The target is a helix-turn-helix domain protein from Eubacteriales.

Target sequence: MGLDYKKIGIRIKEERLKLNISQEKLAEMIDVSKEHMSHIECGTTKLSLPTLVKICNALEITPDLILLDSIYKSKEYLKDELAKVTENCSELDFKLIVETSKAIINVNKN

Starting nanobody, numbered sequentially along the chain: QVQLQESGGGLVQPGGSLRLSCAASGFTFSDHNMWWVRQAPEKGLEWVSVIMRNTGKAYYADSVKGRFTVSRDNAKNTLYLQMNSLKPEDAAQYYCAKRSTAPRNPGTLVRGQGTQVTVSS

Structure prediction before any mutation:
């Protein structure tokens, strides 16, 4: 199974927090217990497909946002996405993206 | 451009009622969950309510459940908050909001300028 339930849980939590709702309230919205929601976000349970769909509808996101680290790990995929994002940006914006990327890489070398 | 304009705030006595409205434009209103949040002076932003795009089901913060009712009119691109049995702790600037699709702030709440609710005798 190529699923990384910890990274899935982290991404669900990140999207929930952007909407400023509690874990308990998200649990209510998708009709699961608060404890089950906690296990989903911590990655200690295997998220079912029906539950994933409920979460995506509640948070107003598509499943690919949650599954990115589990389904497609290739640098080629991410390079394609970067190319699409930068396709119509200005030369100045593109230079800023490159410099920001260099900074991120340098921070993570340690 | 996403535009959200709240109205209907004002001064009300404890136990009174107010109905807030939010006129929306610049996006397909019916495709989005719609949110109410509020901020009292020197406090953080507090979630109040959400109404779901697909089911129309509403959820409320425990502090307002049973007293507030959110509704939407997709034909008028308008979100409503009926506030009954108002308490002094409900006094705040009230904002309607939606999930951002902007590249710079994806997934965060975009809110309007807000409308002030004041509860005092």
């Amino acid at each position: 199974m190529g699923l990384d339930y910890k990274k899935i849980g982290i991404r669900i939590k990140e999207e929930r927090l952007k909407l400023n709702i509690s874990q308990e309230k998200l649990a209510e919205m998708i009709d699961v217990s608060k404890e089950h929601m906690s296990h989903i976000e911590c990655g200690t349970t295997k998220l079912s497909l029906p539950t994933l769909v409920k979460i995506c509808n509640a948070l107003e996101i598509t499943p690919d946002l949650i599954l990115l680290d589990s389904i497609y790990k290739s640098k080629e995929y991410l390079k394609d996405e970067l190319a699409k994002v930068t396709e119509n940006c200005s030369e100045l914006d593109f230079k800023l993206i490159v410099e920001t990327s260099k900074a991120i890489i340098n921070v993570n070398k340690n | 451009q996403v535009q959200l304009q709240e109205s209907g705030g004002g001064l009300v006595q404890p136990g009174g009622s107010l109905r807030l409205s939010c006129a929306a434009s610049g996006f397909t209103f019916s495709d989005h969950n719609m949110w109410w949040v509020r901020q009292a002076p020197e406090k953080g932003l507090e979630w109040v309510s959400v109404i779901m795009r697909n089911t129309g089901k509403a959820y409320y913060a425990d502090s307002v459940k049973g007293r507030f009712t959110v509704s939407r009119d997709n034909a008028k691109n308008t979100l409503y908050l009926q506030m009954n049995s108002l308490k002094p702790e409900d006094a705040a600037q009230y904002y309607c909001a939606k999930r951002s699709t902007a590249p710079r702030n994806p997934g965060t709440l975009v809110r309007g300028q807000g409308t002030q609710v004041t509860v005092s005798s």

All structures and effects on binding described here are computed, and none has been tested by experiment.

## Y59N

Y59N is predicted to impair binding relative to the starting design. In the binder's CDR2, Y59 lies against target E28 and M29, whereas the mutant cannot be placed reliably on the target. The short, polar asparagine probably cannot cover these side chains as an aromatic ring does. The starting design remains the current lead.

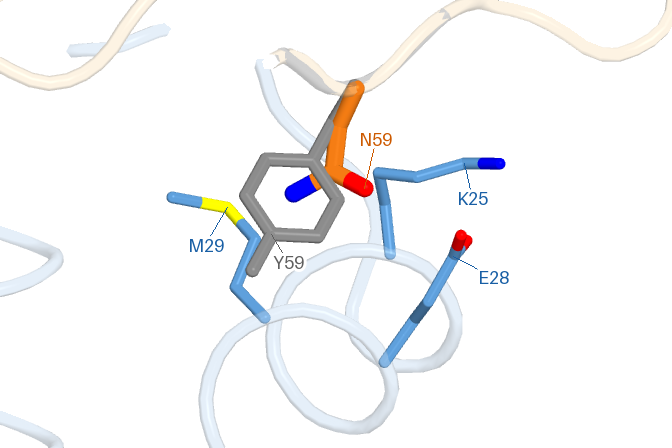
Y59N is overlaid on the earlier pose, with the old side chain in gray, the new one in orange and target K25, E28 and M29 in blue. Here and below, any dashes link polar atoms that lie close in one sampled model; the text goes by what most predictions agree on, which may be fewer bonds.

## Y59L+R99A+T108V

Y59L+R99A+T108V scores below the current lead and yields no dependable model of the complex. Besides removing the Y59 ring, it alters two CDR3 residues. T108 rests against target K18, while R99 forms a salt bridge with target E15, touches L19 and E60, and hydrogen-bonds to the L59 backbone. Alanine cannot make those polar contacts, but any of the three changes could contribute.

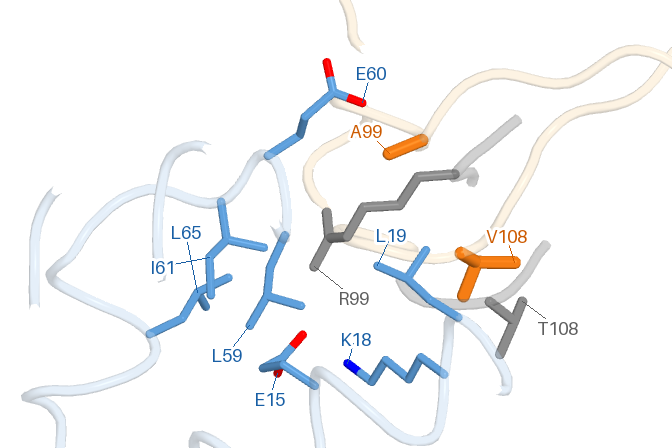
R99A and T108V are shown with target E15, K18, L19, L59, E60, I61 and L65.

## V50I

V50I leaves predicted binding about the same and is not kept. In CDR2, valine only grazes target M29, and the larger isoleucine makes fuller contact. Elsewhere, binder N33 and W47 lose their packing against target E60 and I21, respectively, and binder R53 loses its salt bridge to E60. These losses may offset the gain.

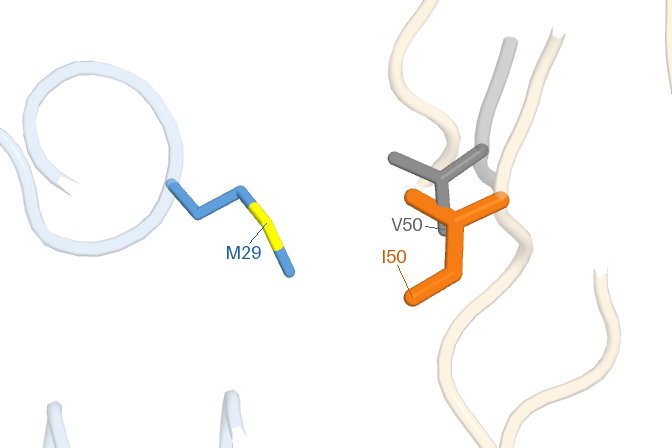
V50I is shown beside target M29.

## R53G

R53G scores about level with the current lead, which stays in place. The CDR2 arginine forms a salt bridge with target E60, while glycine makes no lasting contact. Binder N33 gains a hydrogen bond to the backbone of target N57, so either this compensates or the salt bridge is worth little.

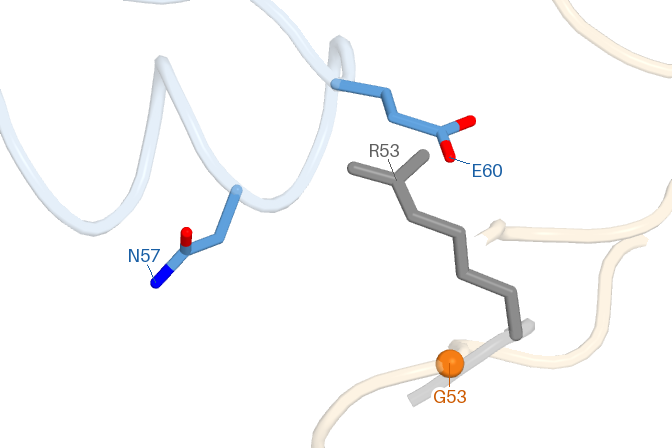
R53G is shown with target N57 and E60.

## D31K+Y59S+R99N

D31K+Y59S+R99N is a poorer predicted binder than the current lead and is dropped. D31 in CDR1 only brushes target E60, but Y59 and R99 each engage several target residues. Serine and asparagine may be too short to replace them, although the mutant's binding geometry is uncertain and the three effects cannot be separated.

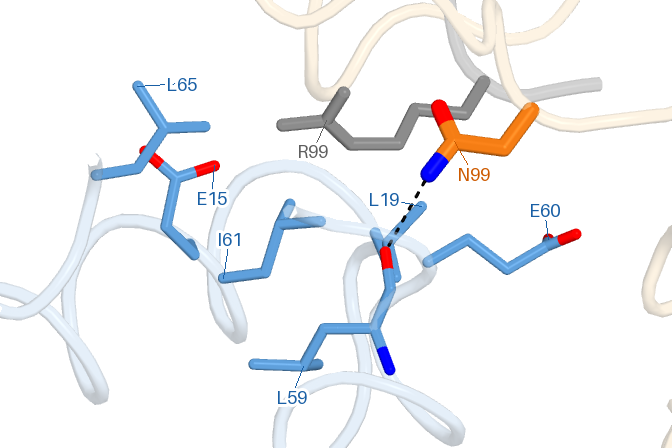
R99N is shown among target E15, L19, L59, E60, I61 and L65.

## N33Y

N33Y is predicted to improve binding and becomes the current lead. In CDR1, asparagine hydrogen-bonds to the backbone of target A58. Tyrosine bonds to the backbone of target N57 instead and also lies against that residue, while keeping the packing and backbone hydrogen bond to E60. The ring's added surface may outweigh the losses nearby: binder H32 and R53 give up their polar contacts with target E60, and binder Y59 its packing against E28.

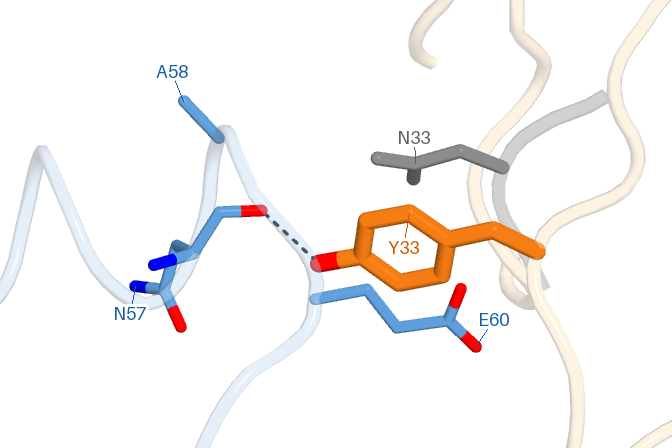
N33Y is shown with target N57, A58 and E60.

## H32R+Y33N+R99E

H32R+Y33N+R99E scores far below the current lead. It replaces H32, now barely in reach of target E60, removes the ring beside target N57 and reverses the charge at binder position 99. No reliable pose emerges. A glutamate near target E15 and E60 would plausibly be repelled, though this mutant does not isolate that effect.

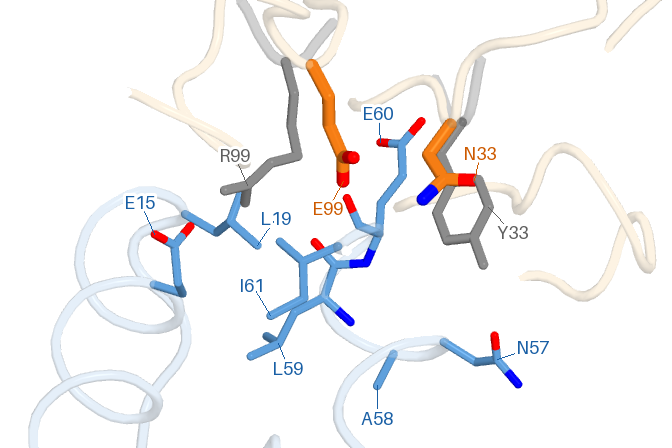
R99E and Y33N are overlaid on the earlier pose near target E15, L19, N57 and E60.

## Y33H+W35Y+R99G

Y33H+W35Y+R99G is expected to hurt binding severely, so the lead is unchanged. Binder W35 covers target L19 and I21 and hydrogen-bonds to E60. Smaller rings at 33 and 35, together with the loss of the side chain at 99, probably strip much of the packing around target L19 and E60. The modeled complex is too uncertain to confirm this.

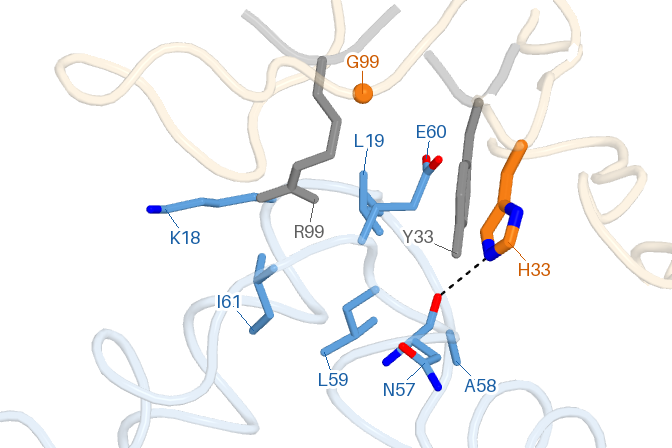
Y33H and R99G are shown with target K18, L19 and N57 through I61.

## H32R

H32R outperforms the current lead in silico and is carried forward with N33Y. Histidine at this CDR1 position scarcely reaches target E60, whereas arginine forms a salt bridge with it. Greater length and a dependable positive charge are the likely reasons that arginine suits this acidic neighbor.

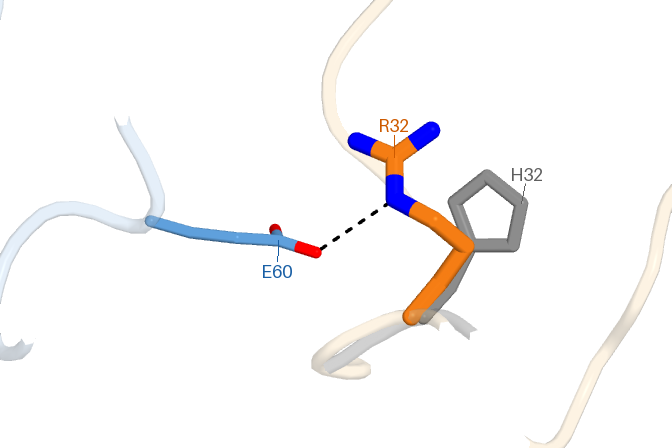
H32R is shown beside target E60.

## Y33N

Y33N is a much poorer predicted binder than the current lead and is not kept. Asparagine hydrogen-bonds to the backbones of target N57 and A58 and retains the E60 contacts, but no longer packs against N57. Binder T108 also leaves target K18, while binder M52 and R53 gain contacts. In this background, the ring's packing appears to be worth more than the extra bonds, though the contacts do not fully explain so large a drop.

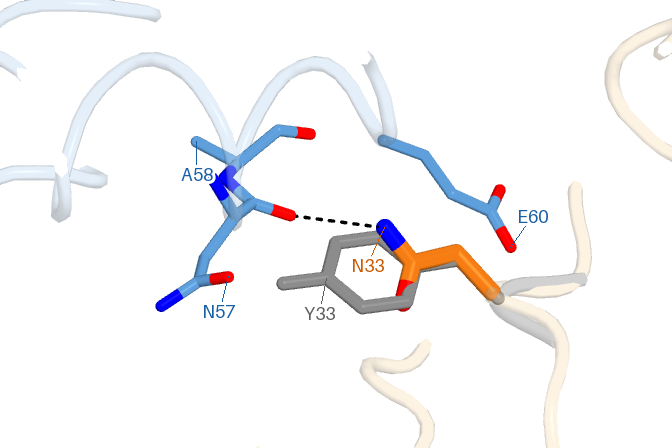
Y33N is shown with target N57, A58 and E60, with the old binder overlaid on the new pose.

## R99V

R99V is predicted to impair binding sharply, and the lead stays N33Y+H32R. Although close to the like-charged target K18, arginine pairs with E15 and bonds to the L59 backbone. A valine side chain can do neither, which may be why the mutant finds no well-defined position on the target.

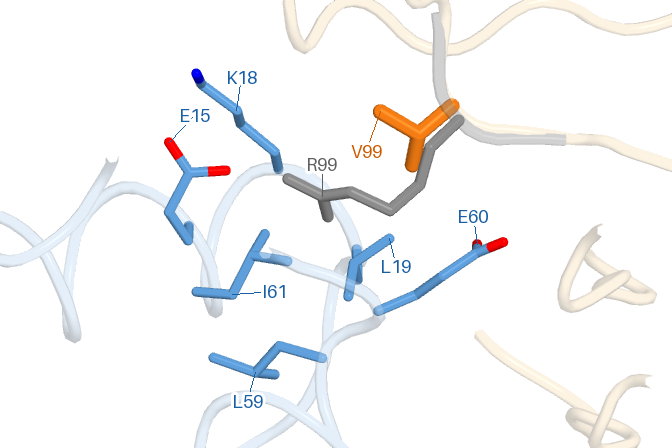
R99V is overlaid on the earlier pose among target E15, K18, L19, L59, E60 and I61.

## Y33N+R99V+L109Y

Y33N+R99V+L109Y scores above the current lead and replaces it. In CDR3, Y109 keeps leucine's packing against target L19 and adds a hydrogen bond to its backbone. V99 sits against target L19 and E60, and N33 bonds to E60 and the N57 backbone. Binder W47 and V50 gain contact with target M29, and binder Y59 with E28. Binder W35 leaves target I21, and binder D62 is no longer near the like-charged E28.

Y33N and R99V each score far lower alone, so the changes depend on one another. Y109 may support a shifted fit that suits the smaller residues, but neither L109Y alone nor the other two as a pair is tested.

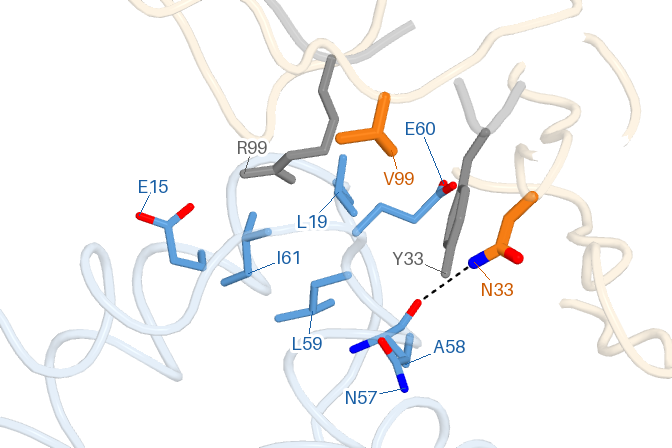
R99V and Y33N are shown with target E15, L19 and N57 through I61.

## Y59F+P103Q+G107L

Y59F+P103Q+G107L underperforms the current lead by a wide margin in silico. F59 still covers target E28 and M29. In CDR3, Q103 grazes target L65, and L107 presses against E15, K18, L19 and I61, which glycine only skims. However, binder P106 loses its backbone hydrogen bond to target K18 and its contact with L65, and binder W47 leaves M29. Bulk at 107 may displace the loop, although the other changes could share the blame.

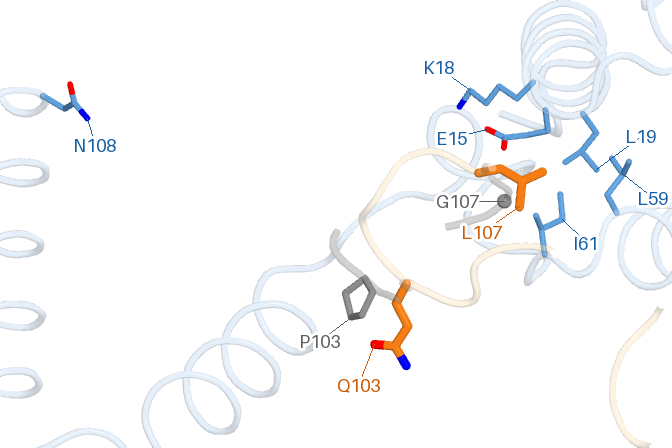
G107L and P103Q are shown with target E15, K18, L19, L59, I61 and N108.

## N33L+V50I+G107N

N33L+V50I+G107N is expected to hurt binding greatly, and its placement is unresolved. Leucine cannot reproduce the side-chain hydrogen bond from N33 to the backbone of target N57, and asparagine at 107 may crowd target K18 and L19. V50I, beside target M29, is neutral in the starting design but is not tested alone here.

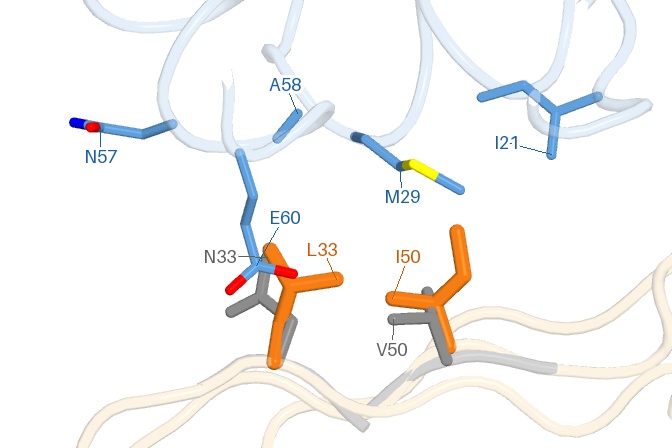
N33L and V50I are overlaid on the earlier pose with target I21, M29, N57, A58 and E60.

## N54D+A102S+Y109L

N54D+A102S+Y109L scores below the current lead. Binder positions 54 and 102 make no persistent target contact before or after. L109 still touches target L19 but lacks tyrosine's hydrogen bond to its backbone, the most direct candidate for the decline. Binder W47 also loses target M29, while binder W35 regains I21.

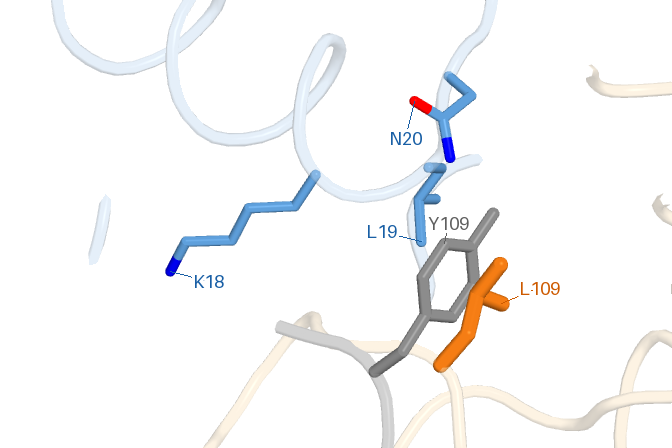
Y109L is shown with target K18, L19 and N20.

## N33D

With N33D, the design is a far poorer predicted binder, and the lead is retained. N33 lies against target E60 and hydrogen-bonds to the N57 backbone. Aspartate is similar in size, but lacks the amide donor and brings negative charge next to E60. Either could matter, and there is no trustworthy pose to tell them apart.

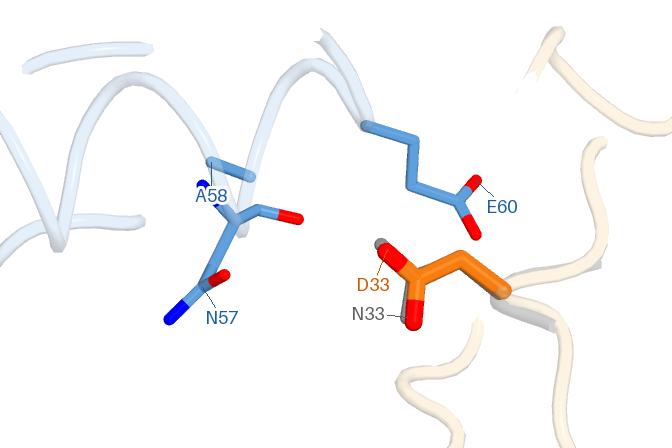
N33D is overlaid on the earlier pose with target N57, A58 and E60.

## V99I+R104G+Y109L

V99I+R104G+Y109L is predicted to impair binding substantially. I99 keeps valine's contacts and also reaches target L59, while neither residue at 104 steadily engages the target. L109 again lacks the bond to the target L19 backbone, and binder W47 again leaves M29, although binder L45 gains a backbone hydrogen bond to target N20. Losing Y109 probably contributes, but the contacts leave the size of the drop unexplained.

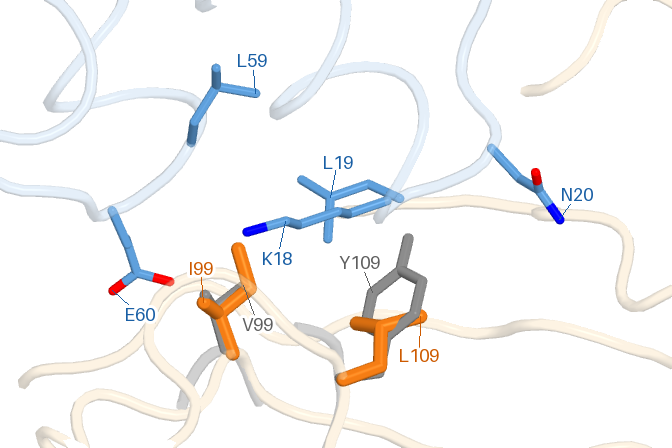
V99I and Y109L are shown with target K18, L19, N20, L59 and E60.

## Final design and target preferences

The best design carries H32R+R99V+L109Y. It is a far better predicted binder than the start, and its interface is modeled with confidence.

Final sequence: QVQLQESGGGLVQPGGSLRLSCAASGFTFSDRNMWWVRQAPEKGLEWVSVIMRNTGKAYYADSVKGRFTVSRDNAKNTLYLQMNSLKPEDAAQYYCAKVSTAPRNPGTYVRGQGTQVTVSS

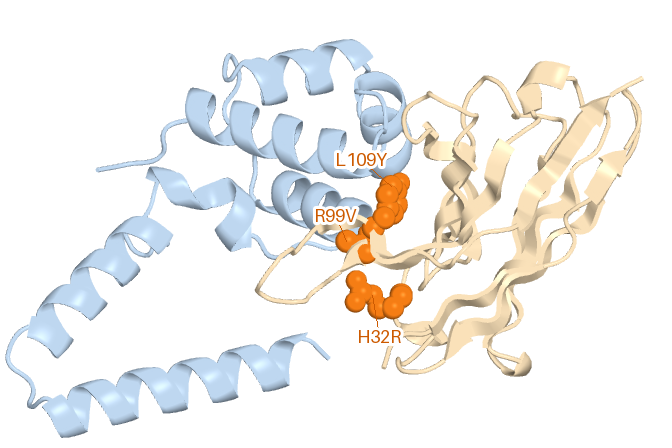
The final complex is shown with the target in pale blue, the binder in pale orange and side chains that differ from the start as orange spheres.

Around target E60, the predictions favor arginine at binder position 32 and an uncharged donor at 33 that reaches the N57 backbone. Tyrosine scores better there alongside R99 and L109, while asparagine serves in the final design. Around target L19, they favor retaining binder W35 and combining a compact V99 with Y109, which both packs and hydrogen-bonds. Without Y109, every mutant that replaces R99 scores lower. Target E28 and M29 appear to suit an aromatic ring at binder position 59, with W47, V50 and M52 adding hydrophobic cover over M29.

The predictions argue against aspartate at 33 and asparagine at 59 and, less directly, against negative charge at 99 or bulk at 107. They also favor judging positions 33, 99 and 109 together, since changes that score poorly alone can belong to the best combination.